# Nanobody substitutions at a helical surface of ribosomal protein bS20

A histidine near the end of a helix stands out on this surface of bS20, a small ribosomal subunit protein from Spirochaetota. Its ring can both pack against nonpolar groups and form hydrogen bonds, and its surroundings mix aliphatic side chains with basic ones.

Target sequence: MEGDLASKNLSAEKRHRQSERRRIHNKSVKSALRTCVKKLVNAVHEKDKTAAETYMRELTKQFDTAARKGIIKLNTAARKKSRMQKLVNTLMA

Starting nanobody (VHH): QLQLVESGGGLVQAGGSMRLSCAASRNVEYMELGWHRQAPGKQRELVAKIILEFPYYADSVKGRFTISRDNTKNTVYLQMNSLKVEDTAVYYCAAEDMKTRESYWGQGTQVTVSS

All structures and binding changes described here are computational predictions, not experimental observations. Residues are numbered sequentially along each chain, not by an antibody scheme. Each variant is made from and compared with the working design, the best so far. Initially this is the starting nanobody, which cannot be placed reliably on the target.

## I51V/K99M

For this binder, I51V/K99M is predicted to hinder binding. The pair shortens an aliphatic side chain in CDR2 and removes a positive charge from CDR3. Neither the variant nor its parent has a dependable pose, so contacts cannot explain the result, and the starting nanobody remains the working design.

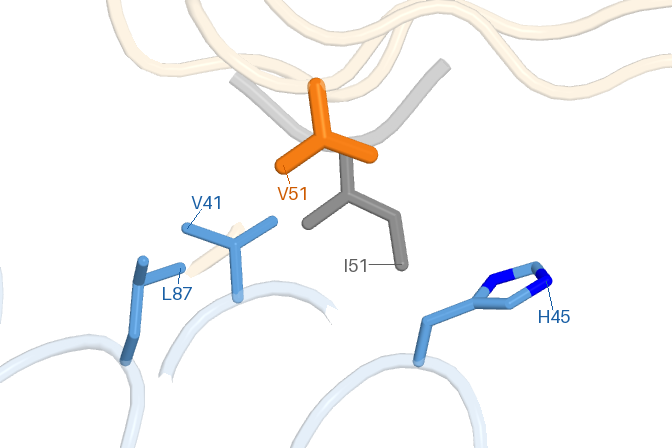
I51V near target V41, H45 and L87, with the old side chain gray, the new one orange and target residues blue. These views use one predicted model apiece and draw its polar contacts as dashes; only those that persist from model to model count as bonds in the text.

## Y56F

The Y56F substitution largely spares predicted affinity for the target. Without its hydroxyl, this CDR2 ring rests against target V41 and H45, a plausible setting for phenylalanine. A defined pose brings no clear advantage, however, and the substitution is not carried forward.

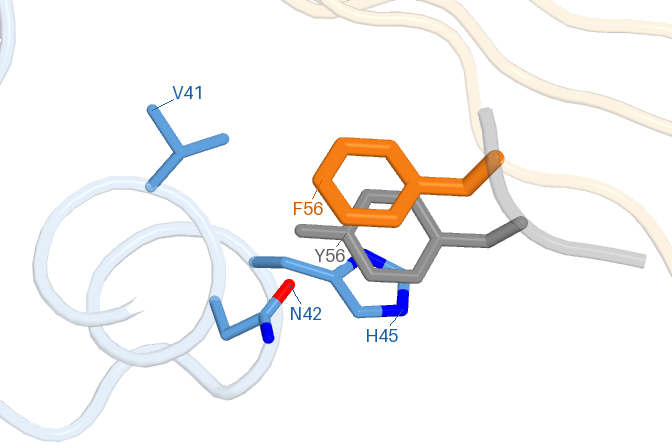
Y56F beside target V41, N42 and H45.

## I51V

The predicted consequence of I51V alone is strengthened binding. The nanobody now has a defined pose, with valine nestled among target H45, L87 and T90. Valine keeps the branching of isoleucine with one carbon fewer, which may fit better where these helical residues meet. This variant becomes the working design, and the comparison implicates K99M in the earlier pair's loss.

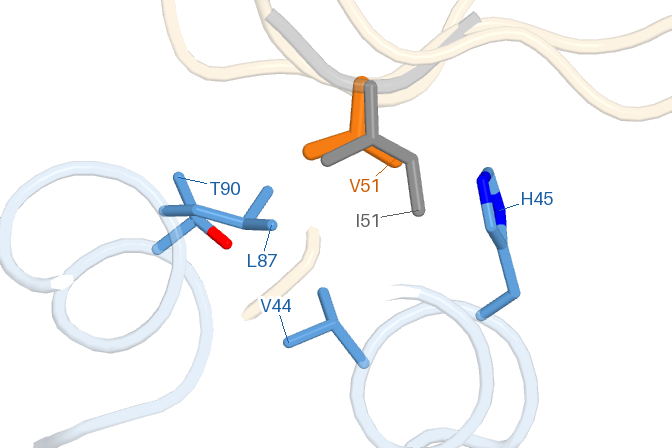
I51V among target V44, H45, L87 and T90, with the old binder laid onto the new pose.

## F54T

For this binder, F54T is expected to hinder binding severely. The CDR2 phenylalanine lies against target V41, M84 and L87, while its backbone forms a hydrogen bond to target H45. With threonine, no reliable pose remains. A small polar side chain probably cannot cover this hydrophobic patch as the ring does.

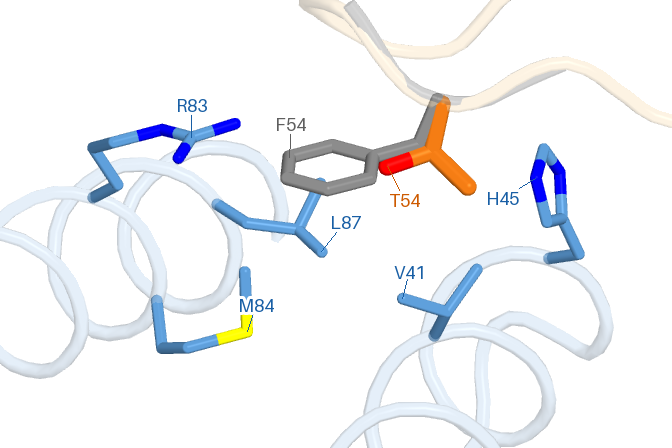
F54T laid onto the earlier pose, with target V41, H45, R83, M84 and L87.

## K99R

The K99R substitution greatly compromises computed affinity. This CDR3 lysine only grazes target N89, T90 and M92, yet with arginine the nanobody's placement becomes uncertain. The charge is conserved, and such marginal contacts do not explain so large a loss.

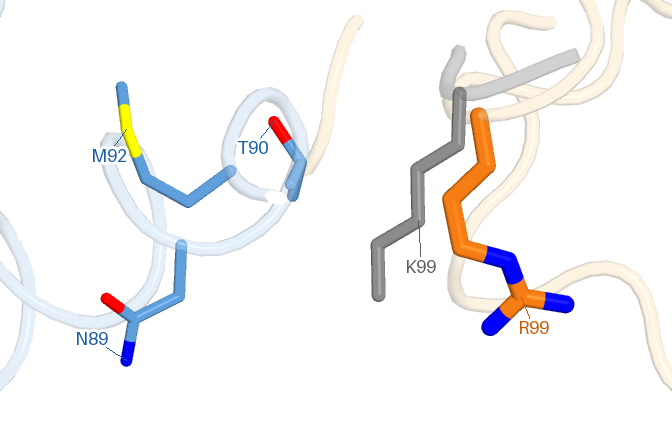
K99R laid onto the earlier pose, near target N89, T90 and M92.

## Y56H/E96R

The modelled consequence of Y56H/E96R is much weaker binding. In the working design, binder Y56 leans on target H45 and binder E96, in CDR3, forms a salt bridge with target K47. The variant has no trustworthy pose. Arginine may repel the lysine, but the smaller, more polar ring in CDR2 could also contribute.

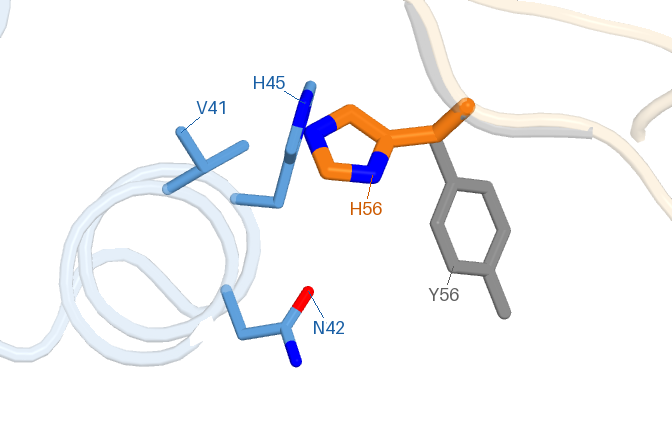
Y56H laid onto the earlier pose, beside target V41, N42 and H45.

## Y30F

For this binder, Y30F is predicted to hinder binding sharply. The CDR1 tyrosine lies along target K86, and removing just its hydroxyl leaves the complex poorly defined. The polar tip may suit the surroundings of a charged lysine, although no specific hydrogen bond accounts for the effect.

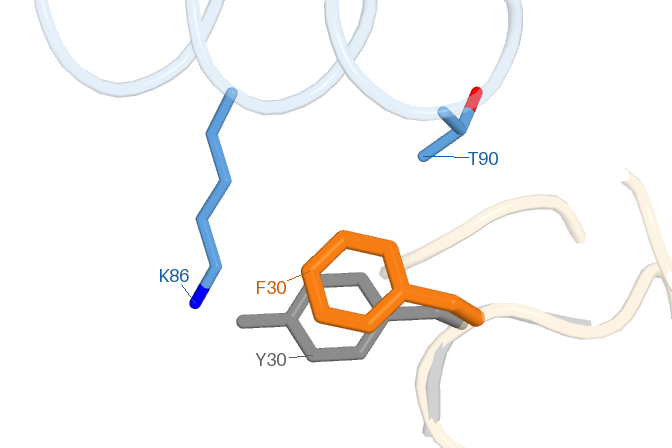
Y30F laid onto the earlier pose, with target K86 and T90.

## E29V

The E29V substitution heavily compromises predicted affinity. The CDR1 glutamate makes only glancing contact with target K86, but valine leaves the nanobody without a settled position. Attraction between opposite charges needs no tight packing, so an acid may be useful near this lysine even at the edge of the interface.

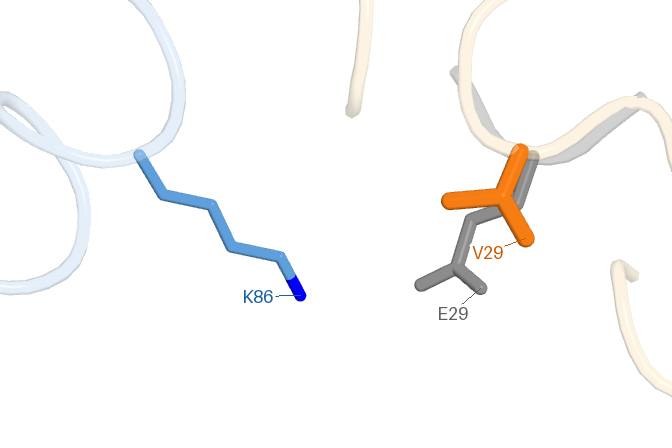
E29V laid onto the earlier pose, near target K86.

## E32D/L52W

The expected consequence of E32D/L52W is greatly weakened binding. Binder E32, in CDR1, forms a salt bridge with target K47, and binder L52, in CDR2, fits against target K86, L87 and T90. The variant cannot be placed with confidence. Aspartate may fall short of the lysine, or tryptophan may crowd the helix, and the pair does not separate these possibilities.

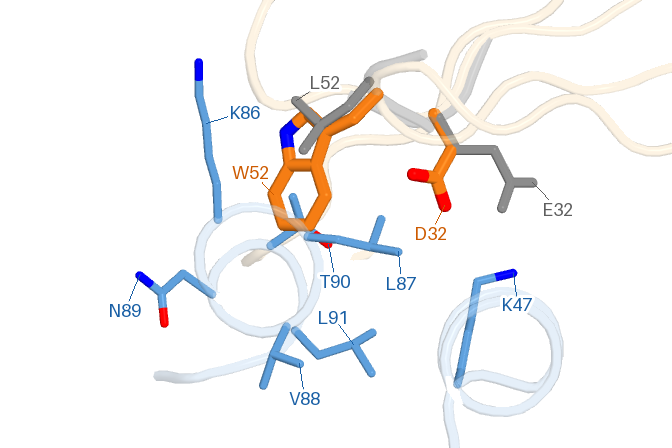
E32D/L52W laid onto the earlier pose, with target residues including K47, K86, L87 and T90.

## L52T/K99H

For this binder, L52T/K99H strongly hinders modelled binding. No dependable pose survives the replacement of the leucine, which covers target K86, L87 and T90, and of the lysine, which skims the target's C-terminal end. Threonine offers less nonpolar surface, but binder position 99 has already proved sensitive on its own, so either change could be responsible.

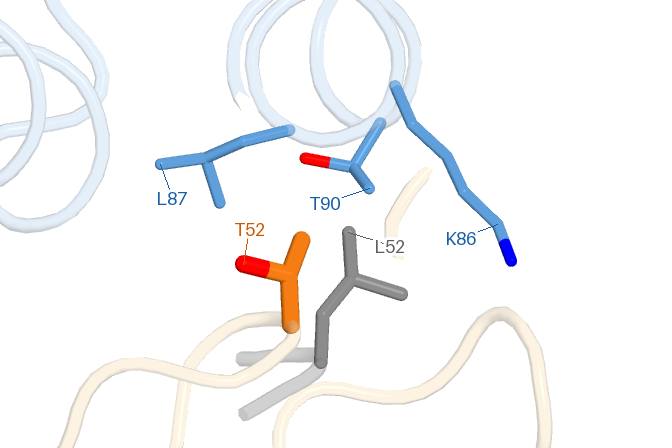
L52T laid onto the earlier pose, against target K86, L87 and T90.

## K49Y

The K49Y substitution severely compromises expected affinity. Binder K49, in CDR2, rests on target H45 and lies close to the like charge of target K47. Tyrosine would remove that repulsion, yet the pose becomes unreliable. The slender, flexible lysine may fit beside the histidine in a way that a rigid ring cannot.

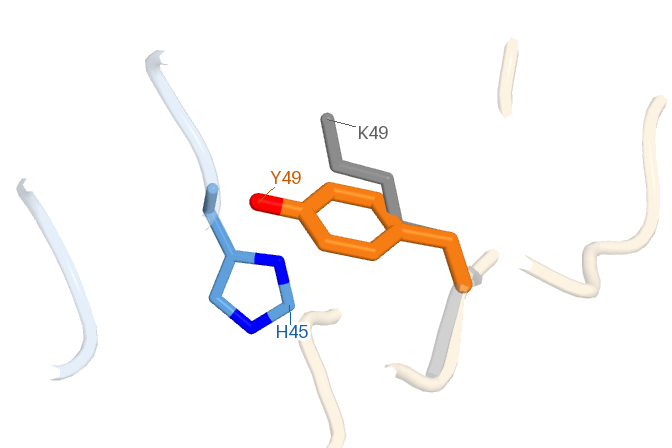
K49Y laid onto the earlier pose, beside target H45.

## M31L/D97I

The predicted consequence of M31L/D97I is greatly strengthened binding. Neither position, in CDR1 and CDR3 respectively, keeps a steady contact with the target before or after the change, but binder K99 now packs against target A93. The benefit is presumably indirect: leucine is less flexible than methionine, and isoleucine replaces a charge with a branched nonpolar group, so either could help shape the loops. Both substitutions join I51V in the working design, though neither can be credited alone.

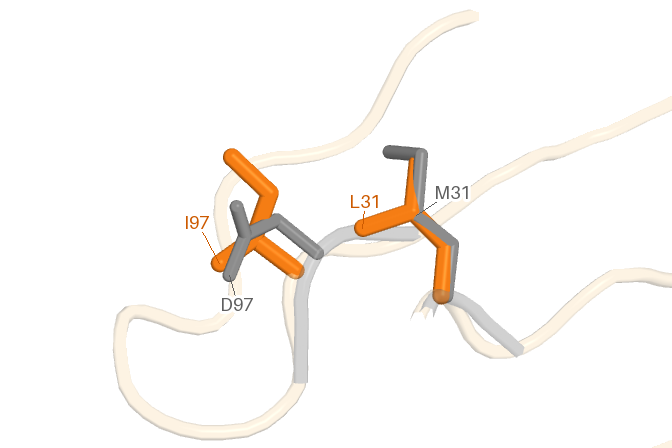
M31L/D97I, with no target residue close enough to be drawn.

## E96W/R101Q

For this binder, E96W/R101Q is computed to hinder binding. Both CDR3 positions originally engage target K47. Tryptophan replaces the salt bridge with packing, glutamine loses the arginine's contact, and binder M98 also comes away from that lysine. A generally looser hold on target K47 is a likely explanation, but the share of each substitution is unknown.

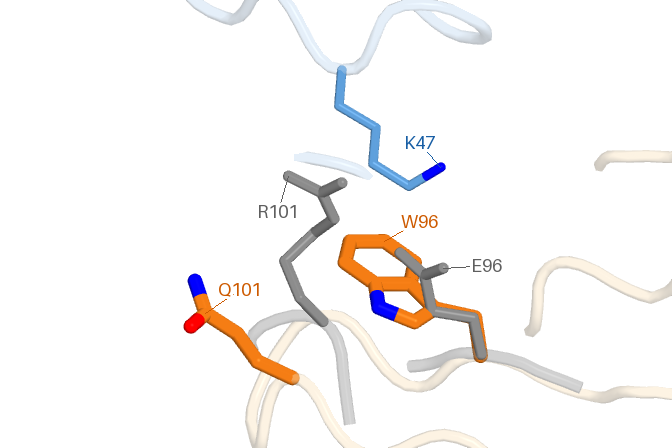
E96W/R101Q around target K47.

## P55L

The P55L substitution sharply compromises modelled affinity. The CDR2 proline merely brushes target H45, and leucine makes no lasting contact. Elsewhere, target H45 loses its packing with binder V51 and its hydrogen bond to the backbone of binder F54, and the salt bridge from binder E96 to target K47 breaks. A new hydrogen bond from binder R101 to the backbone of target T90 does not compensate. Proline's constrained backbone probably holds its neighbours in position.

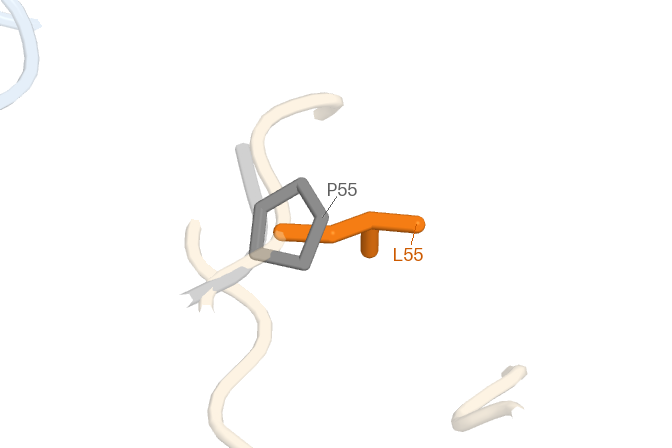
P55L, with no target residue near enough to be drawn.

## V51I/K99P

The computed consequence of V51I/K99P is much weaker binding. The pose shifts: restored isoleucine still meets target H45 and L87, but exchanges target T90 for V41 and V44, while proline retains contact with target A93. Binder L52 leaves target K86 and T90 and gains target M84, and binder K49 loses its hydrogen bond to the backbone of target H45. Target R83 acquires a salt bridge with binder E29 and packing with binder Y30. The new arrangement appears to be a poorer fit, whether it arises from the larger CDR2 side chain or the stiffer CDR3.

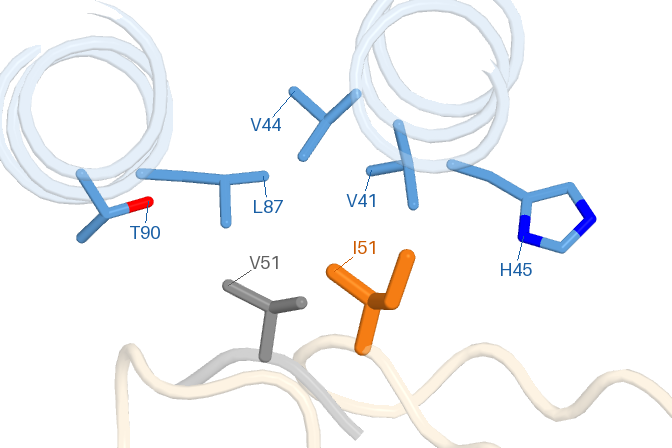
V51I among target V41, V44, H45, L87 and T90.

## K49A

For this binder, K49A is predicted to hinder binding greatly. The lysine packs against target H45 and donates a hydrogen bond to its backbone, whereas alanine scarcely reaches it. Binder V51 also loses contact with the histidine, although binder E32 gains a hydrogen bond to it. Together with K49Y, this suggests that lysine's reach and amino group outweigh any repulsion from target K47.

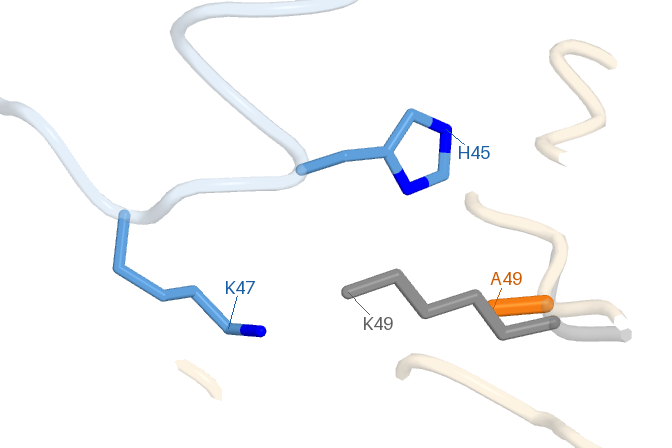
K49A beside target H45 and K47.

## E96Q

The E96Q substitution boosts predicted affinity for the target. The salt bridge to target K47 becomes a hydrogen bond. Binder K99 also gains a backbone-to-backbone hydrogen bond with target A93, and binder R101 bonds to the backbone of target K47. Unlike the arginine and tryptophan tried in earlier pairs, glutamine preserves the size of glutamate and can still accept a hydrogen bond, which may let CDR3 settle more favorably. E96Q enters the working design.

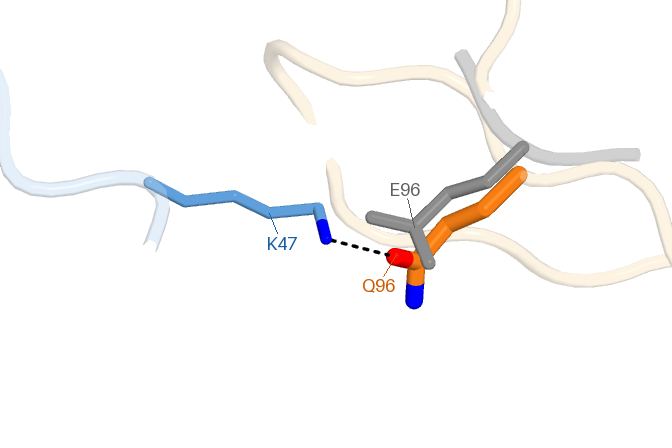
E96Q beside target K47.

## F54R

The expected consequence of F54R is severely weakened binding. Phenylalanine still covers target V41, M84 and L87, with its backbone bonded to target H45, whereas the arginine variant has no reliable placement. Since both a small polar residue and a long charged one fare poorly here, the patch appears to need a substantial nonpolar partner.

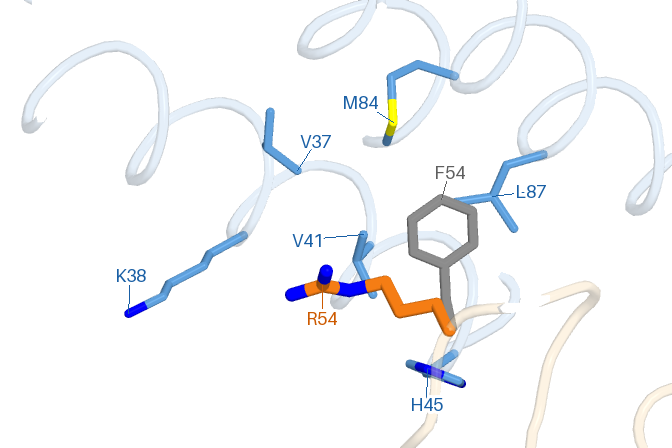
F54R laid onto the earlier pose, with target residues including V41, H45, M84 and L87.

## M31L/I51V/E96Q/D97I and the preferences of the site

The best design overall carries M31L/I51V/E96Q/D97I. Its interface is modelled with confidence, and it is predicted to bind far better than the starting nanobody.

Final sequence: QLQLVESGGGLVQAGGSMRLSCAASRNVEYLELGWHRQAPGKQRELVAKIVLEFPYYADSVKGRFTISRDNTKNTVYLQMNSLKVEDTAVYYCAAQIMKTRESYWGQGTQVTVSS

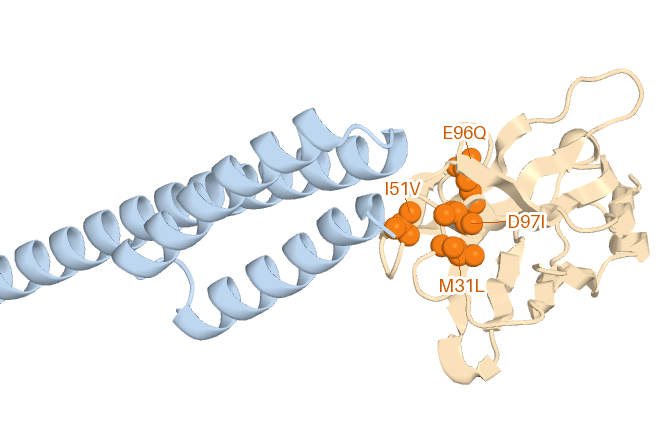
The whole final complex, with the target pale blue, the binder pale orange and side chains that differ from the start as orange spheres.

The predictions favor a closely fitted, nonpolar CDR2 core: binder F54 over target V41, M84 and L87, a compact V51 against target H45, L87 and T90, and binder L52 along target K86, L87 and T90. Binder K49 and Y56 complete the setting of target H45, with binder P55 probably maintaining the loop's shape.

Around this core, the favored design meets basic residues with acids. Binder E29, E32 and E53 form salt bridges with target K86, K47 and R83, respectively, and binder Y30 packs against target K86. In CDR3, neutral Q96 is preferred to glutamate and joins binder M98 and R101 around target K47, while the backbones of binder M98 and K99 pair with that of target A93. Binder L31 and I97 are favored together despite making no steady contact.

The predictions argue against polar or charged replacements for binder F54, and against giving up the binder's lysine at 49, proline at 55 or acid at 29. Even conservative changes such as Y30F and K99R are disfavored, so neither chemical similarity nor sparse contact makes a position safe to alter.